User: The target is a metalloregulator ArsR/SmtB family transcription factor from Eubacteriales.

Target sequence: MVEVFKALGDETRLRMAMLFSQEKLCVCEIEEILEISQSNASRHLNRLKTVGIISSERKAQWVYYYISNDFLSKYNSLWQEVCKQLNEGIYAEDKKRLEEVKKSTDC

Starting nanobody, numbered sequentially: QVQLVESGGGSVQAGGSLRLSCAASGYTSNILNFGWFRQAPGKEREGVAALNTLTGNTYYADSVKGRFTVSLDNAKNTVYLQMNSLKPEDTALYYCAATQELAHLRPPAEEYDYWGQGTQVTVSA

Modelled complex:
């Protein structure tokens, strides 16, 4: 549990985890929404994946990331409350960007 | 195993309202998405509304946006579809669907694992 909180104690990683709770996303979509470089995104994704917060799957030539089923099996009620609390400010802006990116990006 | 039972269908005049219910039972704690679909005679099944249980985010087909509202009662494991300002073209068999995997908010029917039997909604002019 401590390592989970340490991993989520970063604004970029918390924003990522919120987005991955909504939809499965490829790296290019995350880069566009968060306006970060590929290397920066990869570092954060690796940290979240190593701790077990997110999973990935390959579909055709794309790798998609999403909130881990194992993480949810352990922390579902906690995570639902986090998602309810993070609904304004930068997190609300991220949600709007997600809708825009999904209309224009062909991942 | 998840089982879904719809209720609340019926006949109503145009401009009226109906509220559909979908009670989920079985292993419901892992349901990540609920969807409402409908199929009119001679037409393909279409997605009407969807809800992500983690974030509370919703999706609506353009044809129902502003008139229909999807909601979830976690305590009762029941998802609702409030249908207002009903039109004759809303006449269809309405289905509740669920999946235990994260799905896109605009998911095709193929992404849903569990389906109800459907409830008929008829809107007369």
């Amino acid at each position: 549990m401590v390592e989970v909180f340490k991993a989520l104690g970063d604004e970029t990683r918390l924003r990522m985890a919120m987005l991955f709770s909504q939809e499965k996303l490829c790296v290019c979509e995350i880069e566009e929404i968060l306006e970060i470089s590929q290397s920066n995104a990869s570092r954060h994704l690796n940290r979240l994946k190593t701790v077990g917060i997110i999973s990935s799957e390959r579909k055709a030539q794309w790798v998609y990331y999403y909130i881990s089923n194992d993480f949810l099996s352990k922390y579902n009620s906690l995570w639902q409350e986090v998602c309810k609390q993070l609904n304004e400010g930068i997190y609300a802006e991220d949600k709007k960007r997600l809708e825009e990116v999904k209309k224009s990006t062909d991942c | 195993q998840v089982q879904l039972v719809e209720s609340g269908g019926g006949s109503v005049q145009a401009g009226g309202s109906l509220r559909l219910s979908c009670a989920a039972s079985g292993y419901t704690s892992n349901i990540l998405n609920f969807g409402w679909f409908r199929q009119a005679p001679g037409k393909e099944r279409e997605g009407v509304a969807a809800l992500n249980t983690l974030t509370g985010n919703t999706y609506y087909a353009d044809s129902v946006k502003g008139r229909f509202t999807v909601s979830l009662d976690n305590a009762k494991n029941t998802v609702y579809l409030q249908m207002n300002s009903l039109k004759p073209e809303d006449t269809a068999l309405y289905y509740c669907a669920a999946t235990q995997e994260l799905a896109h908010l605009r998911p095709p029917a193929e992404e849903y694992d569990y389906w109800g039997q459907g409830t008929q909604v008829t809107v007369s002019a």

All structures and binding outcomes here are predicted from modelled complexes, not measured.

What would you expect p.Leu54Phe to do to binding strength?

Advisor: Probably weaken it, so the starting design remains the incumbent. The binder's Leu54, in CDR2, nestles against target Ser21 and Leu72. The mutant has no reliable pose, suggesting that a rigid ring fits poorly here despite being hydrophobic.

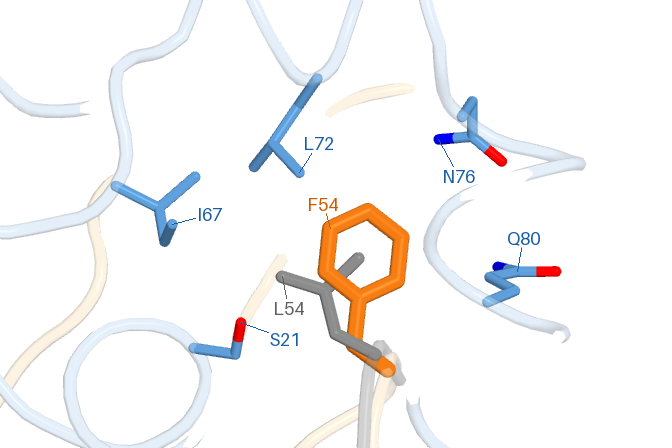
Binder p.Leu54Phe, old side chain gray and new orange, with target residues including Ser21 and Leu72 in blue. The close-ups each come from a single predicted structure, whose polar contacts are dashed; the description keeps to bonds found in a majority of the models.

User: Would p.Asn57Ser + p.Glu101Arg + p.Glu110Asp be a stronger or weaker candidate?

Advisor: Stronger, by prediction, and it becomes the incumbent. In CDR2, serine keeps asparagine's hydrogen bonds to target Gln22 and Lys95 with less bulk. In CDR3, Asp110 gains a salt bridge to target Lys59, and Gln100 a backbone hydrogen bond to target Asn69, although Arg101 brings a like charge near target Lys24. No single mutation can be credited.

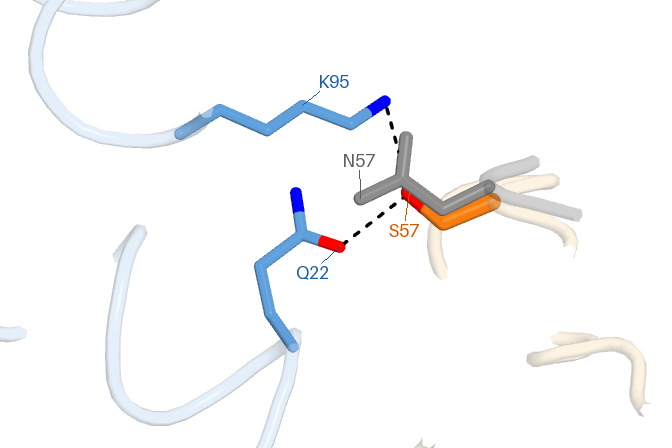
Binder p.Asn57Ser with target Gln22 and Lys95.

User: Is p.Thr55Ser + p.Ala103Ile + p.Arg106Lys an improvement over the incumbent?

Advisor: No, it's a predicted step backward, with an uncertain pose. Binder Thr55 rests against target Ser21 and Gln22 and hydrogen-bonds to the latter, while Ala103 and Arg106 only graze the target. Losing threonine's methyl group may cost packing, or isoleucine may crowd CDR3.

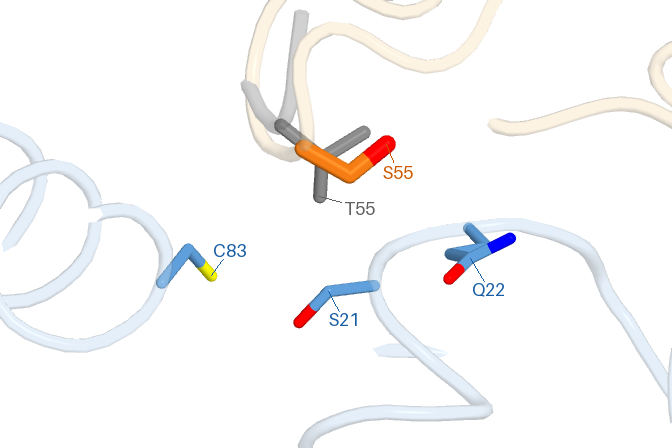
Binder p.Thr55Ser with target Ser21, Gln22 and Cys83.

User: Sort p.Ser57Gln + p.Arg106Asn + p.Asp110Glu: stronger binder, weaker binder or no change.

Advisor: Weaker binder, as modelled. No dependable pose emerges, but longer side chains may upset the reach of the binder's Ser57 hydrogen bonds and its Asp110 salt bridge to target Lys59.

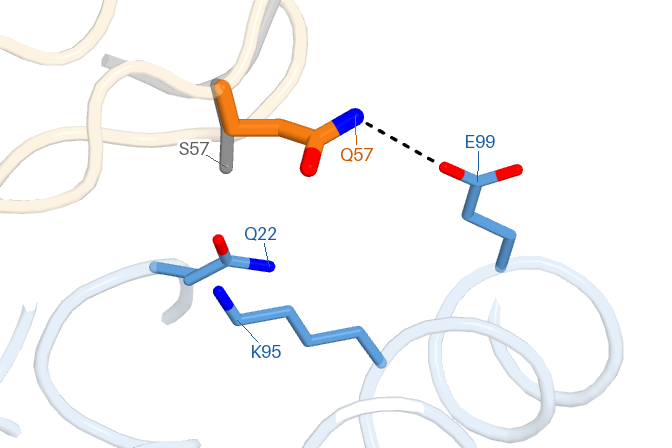
Binder p.Ser57Gln with target Gln22, Lys95 and Glu99.

User: Tag p.Leu54Asp + p.Ser57Arg + p.Gln100Asn as better, worse or tie.

Advisor: Far worse in the prediction, with its placement unresolved. The incumbent's Leu54 lies against target Ser21, Leu72 and Trp79, a largely greasy patch where burying a carboxylate is probably costly. Arginine could also repel target Lys95, which serine hydrogen-bonds to.

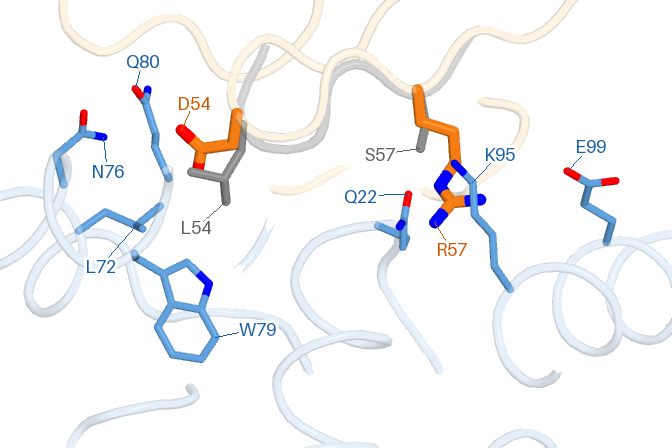
Binder p.Ser57Arg + p.Leu54Asp, laid onto the earlier design's pose, with target Gln22, Leu72, Trp79 and Lys95.

User: What should p.Gln100Ser + p.Leu102Ile do to binding, if anything?

Advisor: Probably nothing, so the incumbent stays. Ser100 loses the backbone hydrogen bond to target Asn69. Ile102 still touches target Glu23 but gives up leucine's contacts with target Ser21 and Lys24. New contacts may compensate: binder Leu105 meets target Glu99, and binder Glu111 pairs with target Lys24.

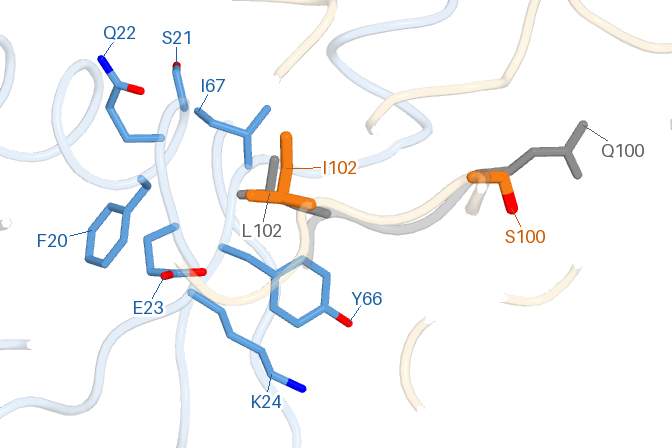
Binder p.Leu102Ile + p.Gln100Ser with target Ser21, Glu23, Lys24 and Tyr66.

User: Would p.Thr55Gln + p.His104Glu make a stronger or weaker candidate?

Advisor: Weaker, the prediction suggests. Binder His104 leans on target Lys24, so glutamate looks like a plausible charge partner, yet the mutant cannot be placed reliably. Losing either that ring or Thr55's compact fit at target Ser21 and Gln22 could be responsible.

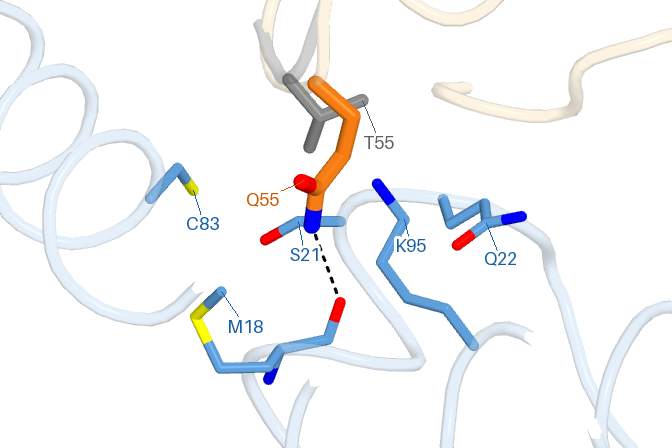
Binder p.Thr55Gln with target Ser21, Gln22 and Lys95.

User: Does p.Leu54Tyr + p.Ser57Gly improve on the incumbent?

Advisor: No, it's a large predicted step backward, without a trustworthy pose. Like phenylalanine, tyrosine may be too bulky for the patch around target Leu72, while glycine removes serine's hydroxyl and may loosen CDR2.

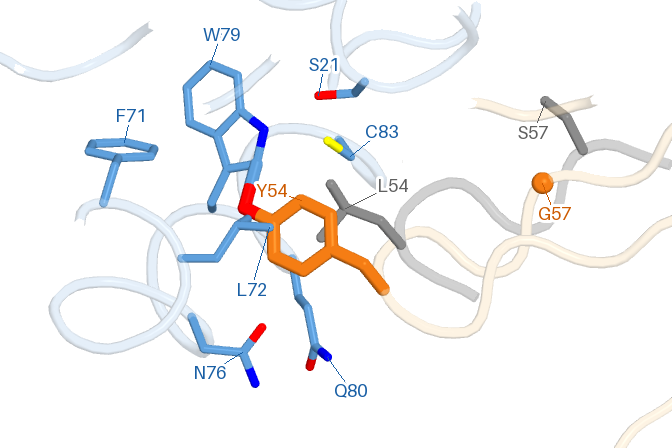
Binder p.Leu54Tyr + p.Ser57Gly with target Ser21, Leu72 and Trp79.

User: Which bin fits p.Leu54Asn + p.Thr55Val + p.Leu105Ile: stronger, weaker or unchanged?

Advisor: Much weaker, as computed, and the pose is unclear. Asparagine offers a polar amide to the target's hydrophobic patch, and valine lacks threonine's hydroxyl for bonding to target Gln22. Either could hurt, as could reshaping binder Leu105 against target Glu23.

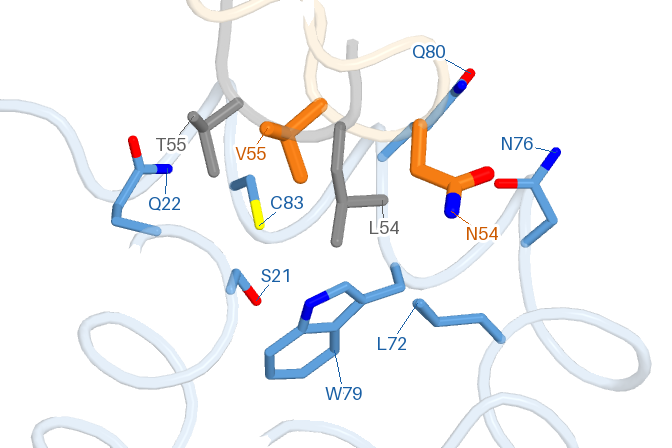
Binder p.Leu54Asn + p.Thr55Val with target Ser21, Gln22, Leu72 and Trp79.

User: Better, worse or tie for p.Asn52Tyr + p.Leu102Val + p.Arg106Tyr?

Advisor: Far worse, by prediction, with no settled pose. Binder Asn52 in CDR2 hydrogen-bonds to the backbone of target Ser21 and Gln22, a close fit that tyrosine is unlikely to reproduce. Valine may also fall short of target Ser21 and Glu23, which Leu102 reaches.

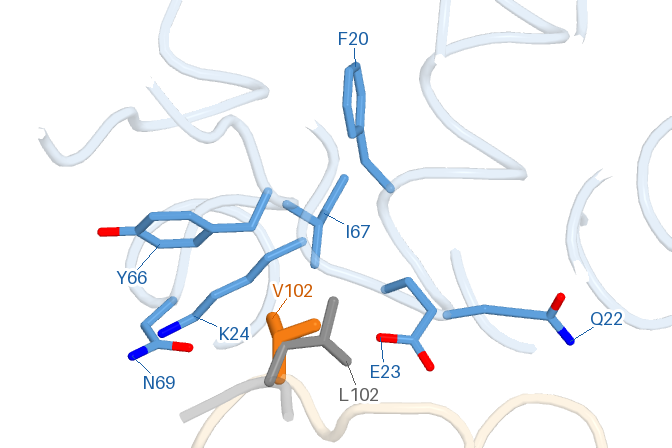
Binder p.Leu102Val with target Glu23, Lys24, Tyr66 and Ile67.

User: How would you expect p.Leu32Ile + p.Ser57Asp + p.Arg106Leu to affect binding?

Advisor: I'd expect it to weaken. In CDR1, Ile32 preserves the contact with target Leu72, and Leu106 in CDR3 loses only glancing contacts. Asp57 makes a salt bridge to target Lys95, but binder positions 52, 55 and 57 all lose hydrogen bonds to target Gln22. That network seems worth more than the new charge pair.

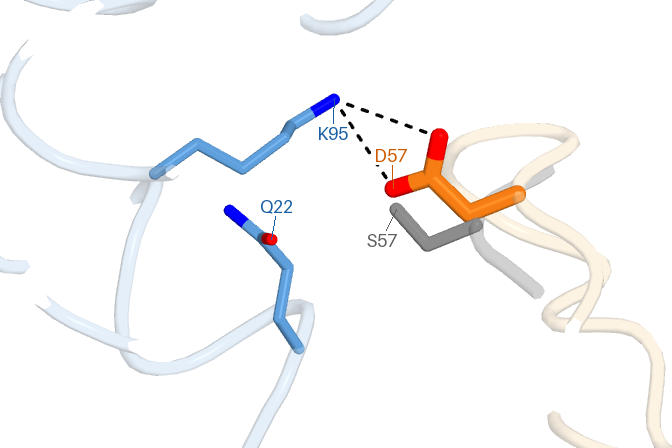
Binder p.Ser57Asp with target Gln22 and Lys95.

User: Is p.Asn52Thr + p.Leu54Ser + p.Asp110Tyr a stronger or weaker candidate?

Advisor: Far weaker, it seems from the model, which finds no convincing placement. Shorter side chains may forfeit Asn52's bonds to the target backbone and Leu54's hydrophobic packing, and tyrosine cannot form Asp110's salt bridge.

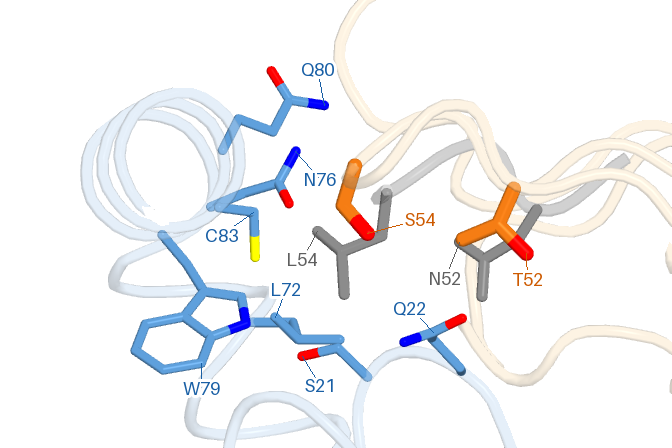
Binder p.Leu54Ser + p.Asn52Thr with target Ser21, Gln22, Leu72 and Trp79.

User: Is p.Leu54Phe + p.Thr55Asn + p.Leu105Phe an improvement?

Advisor: No, it's predicted to be a major step backward, with the pose in doubt. Phe54 is already unfavorable alone in the starting design. Disturbing Thr55 at target Gln22 and Leu105 at target Glu23 may add to the damage.

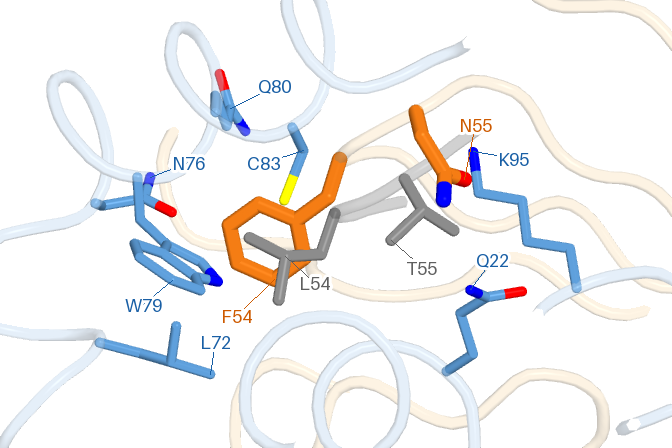
Binder p.Leu54Phe + p.Thr55Asn with target Gln22, Leu72 and Trp79.

User: Sort p.Asp113Ser: stronger binder, weaker binder or no change.

Advisor: Stronger binder, as predicted, and the new incumbent. Neither residue at this CDR3 position steadily touches the target. Elsewhere, binder Glu111 gains a salt bridge to target Lys24, while binder Leu54 loses its packing against target Ser21. The benefit is presumably indirect, perhaps because removing a negative charge lets the loop settle differently.

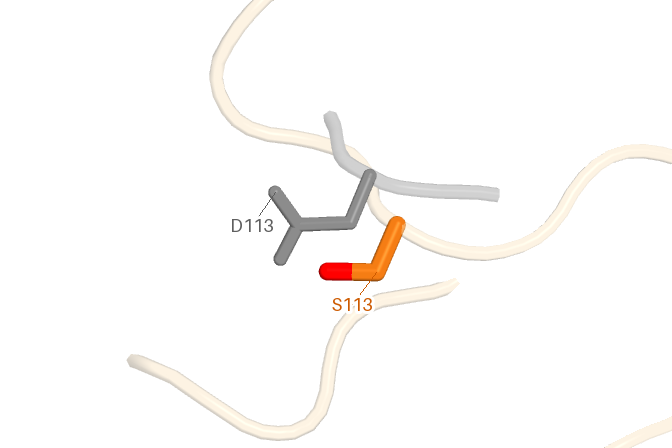
Binder p.Asp113Ser, with no target residue close enough to draw.

User: Tag p.Thr99Val + p.Pro108Ile as better, worse or tie.

Advisor: Far better in the prediction, so both mutations are carried forward. Neither CDR3 position makes lasting target contact, before or after. Yet binder Leu54 gains packing against target Ser21 and Trp79, and Arg101 against target Tyr66, while Asp110's salt bridge disappears. The pair may reshape the loop, though the contacts don't show how.

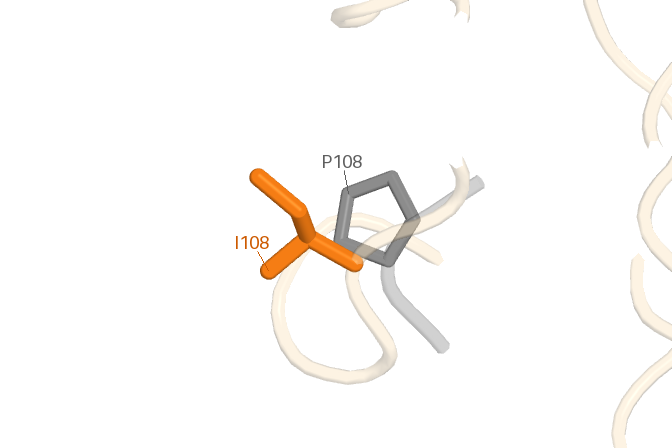
Binder p.Pro108Ile, with no target residue close enough to draw.

User: What would p.Asn52Leu + p.Leu54Val do to binding strength?

Advisor: It's expected to weaken binding greatly, and the pose is unreliable. Leucine lacks Asn52's amide for bonding to the target backbone, and valine may be too short to span target Ser21, Leu72 and Trp79.

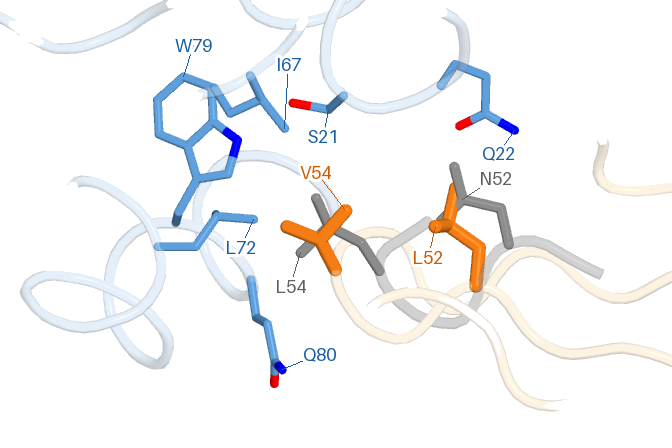
Binder p.Leu54Val + p.Asn52Leu with target Ser21, Gln22, Leu72 and Trp79.

User: Would p.Ser57Gln + p.Arg106Gly be stronger or weaker?

Advisor: Much weaker, by prediction. Gln57 hydrogen-bonds to target Lys95 and Glu99 but abandons target Gln22, to which binder Thr55 also loses its bond. Gly106 brushes target Glu23 as arginine does, yet CDR3 loses Gln100's bond to target Asn69 and Arg101's packing against target Tyr66. Glutamine's length or glycine's flexibility may shift the loops.

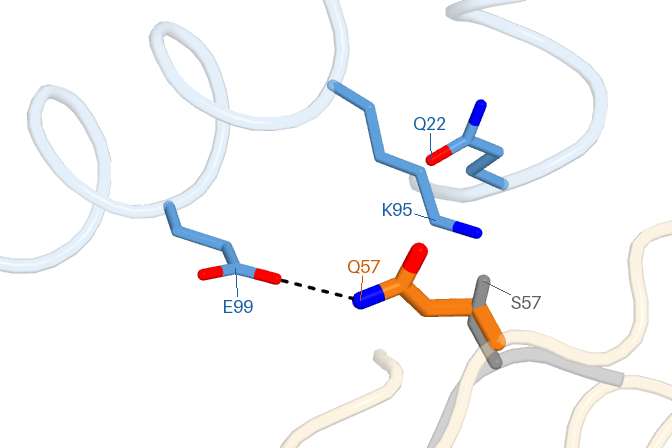
Binder p.Ser57Gln with target Gln22, Lys95 and Glu99.

User: Does p.Arg101Tyr + p.Leu102Ser improve on the incumbent?

Advisor: No, it's a computed step backward. Tyr101 removes the like charge near target Lys24 but sacrifices arginine's salt bridge to target Glu57 and its packing against target Tyr66. Of Leu102's target partners, Ser21, Glu23, Tyr66 and Ile67, serine retains only Tyr66. Binder Gln100 also loses its backbone bond, and Leu54's new contact with target Gln80 apparently cannot compensate.

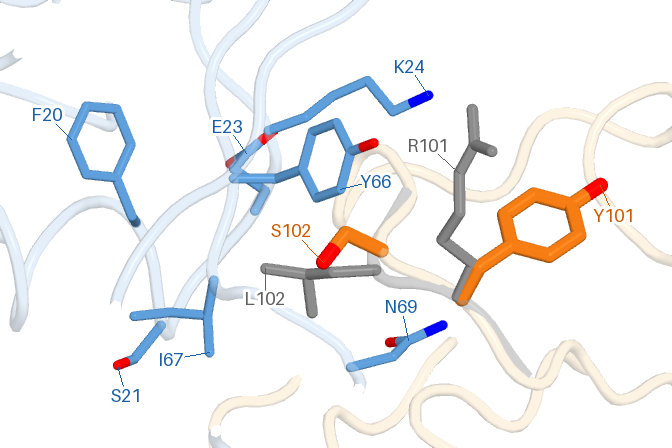
Binder p.Leu102Ser + p.Arg101Tyr with target Glu23, Lys24, Tyr66 and Ile67.

User: Which design is best overall, and what does this target want?

Advisor: The best is p.Asn57Ser + p.Thr99Val + p.Glu101Arg + p.Pro108Ile + p.Glu110Asp + p.Asp113Ser. It is predicted to bind far better than the start, with moderate confidence in its interface.

Final sequence: QVQLVESGGGSVQAGGSLRLSCAASGYTSNILNFGWFRQAPGKEREGVAALNTLTGSTYYADSVKGRFTVSLDNAKNTVYLQMNSLKPEDTALYYCAAVQRLAHLRPIADEYSYWGQGTQVTVSA

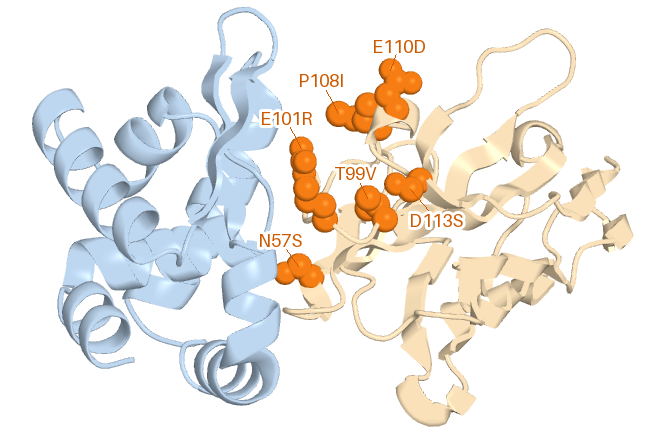
The final complex, target pale blue and binder pale orange, with side chains that differ from the start as orange spheres.

The predictions favor a compact CDR2: Leu54 against target Ser21, Leu72 and Trp79, and small polar side chains, Asn52, Thr55 and Ser57, hydrogen-bonding around target Gln22. Leu32 in CDR1 adds hydrophobic contact with target Leu72.

In CDR3, they favor a long, positive Arg101 reaching target Glu57 and Tyr66, and a hydrophobic Leu102 against target Tyr66 and Ile67. Binder Ala103, His104 and Leu105 line target Glu23 and Lys24, with acidic Glu111 pairing with that lysine. Ser113, and Val99 together with Ile108, appear to help without steady target contact.

They disfavor aromatic, polar or shorter replacements for Leu54, substitutions at binder positions 52 and 55, and new contacts bought at the expense of the bonds to target Gln22. Of these warnings, only the one against Phe54 rests on a single mutation; the rest are inferred from combinations.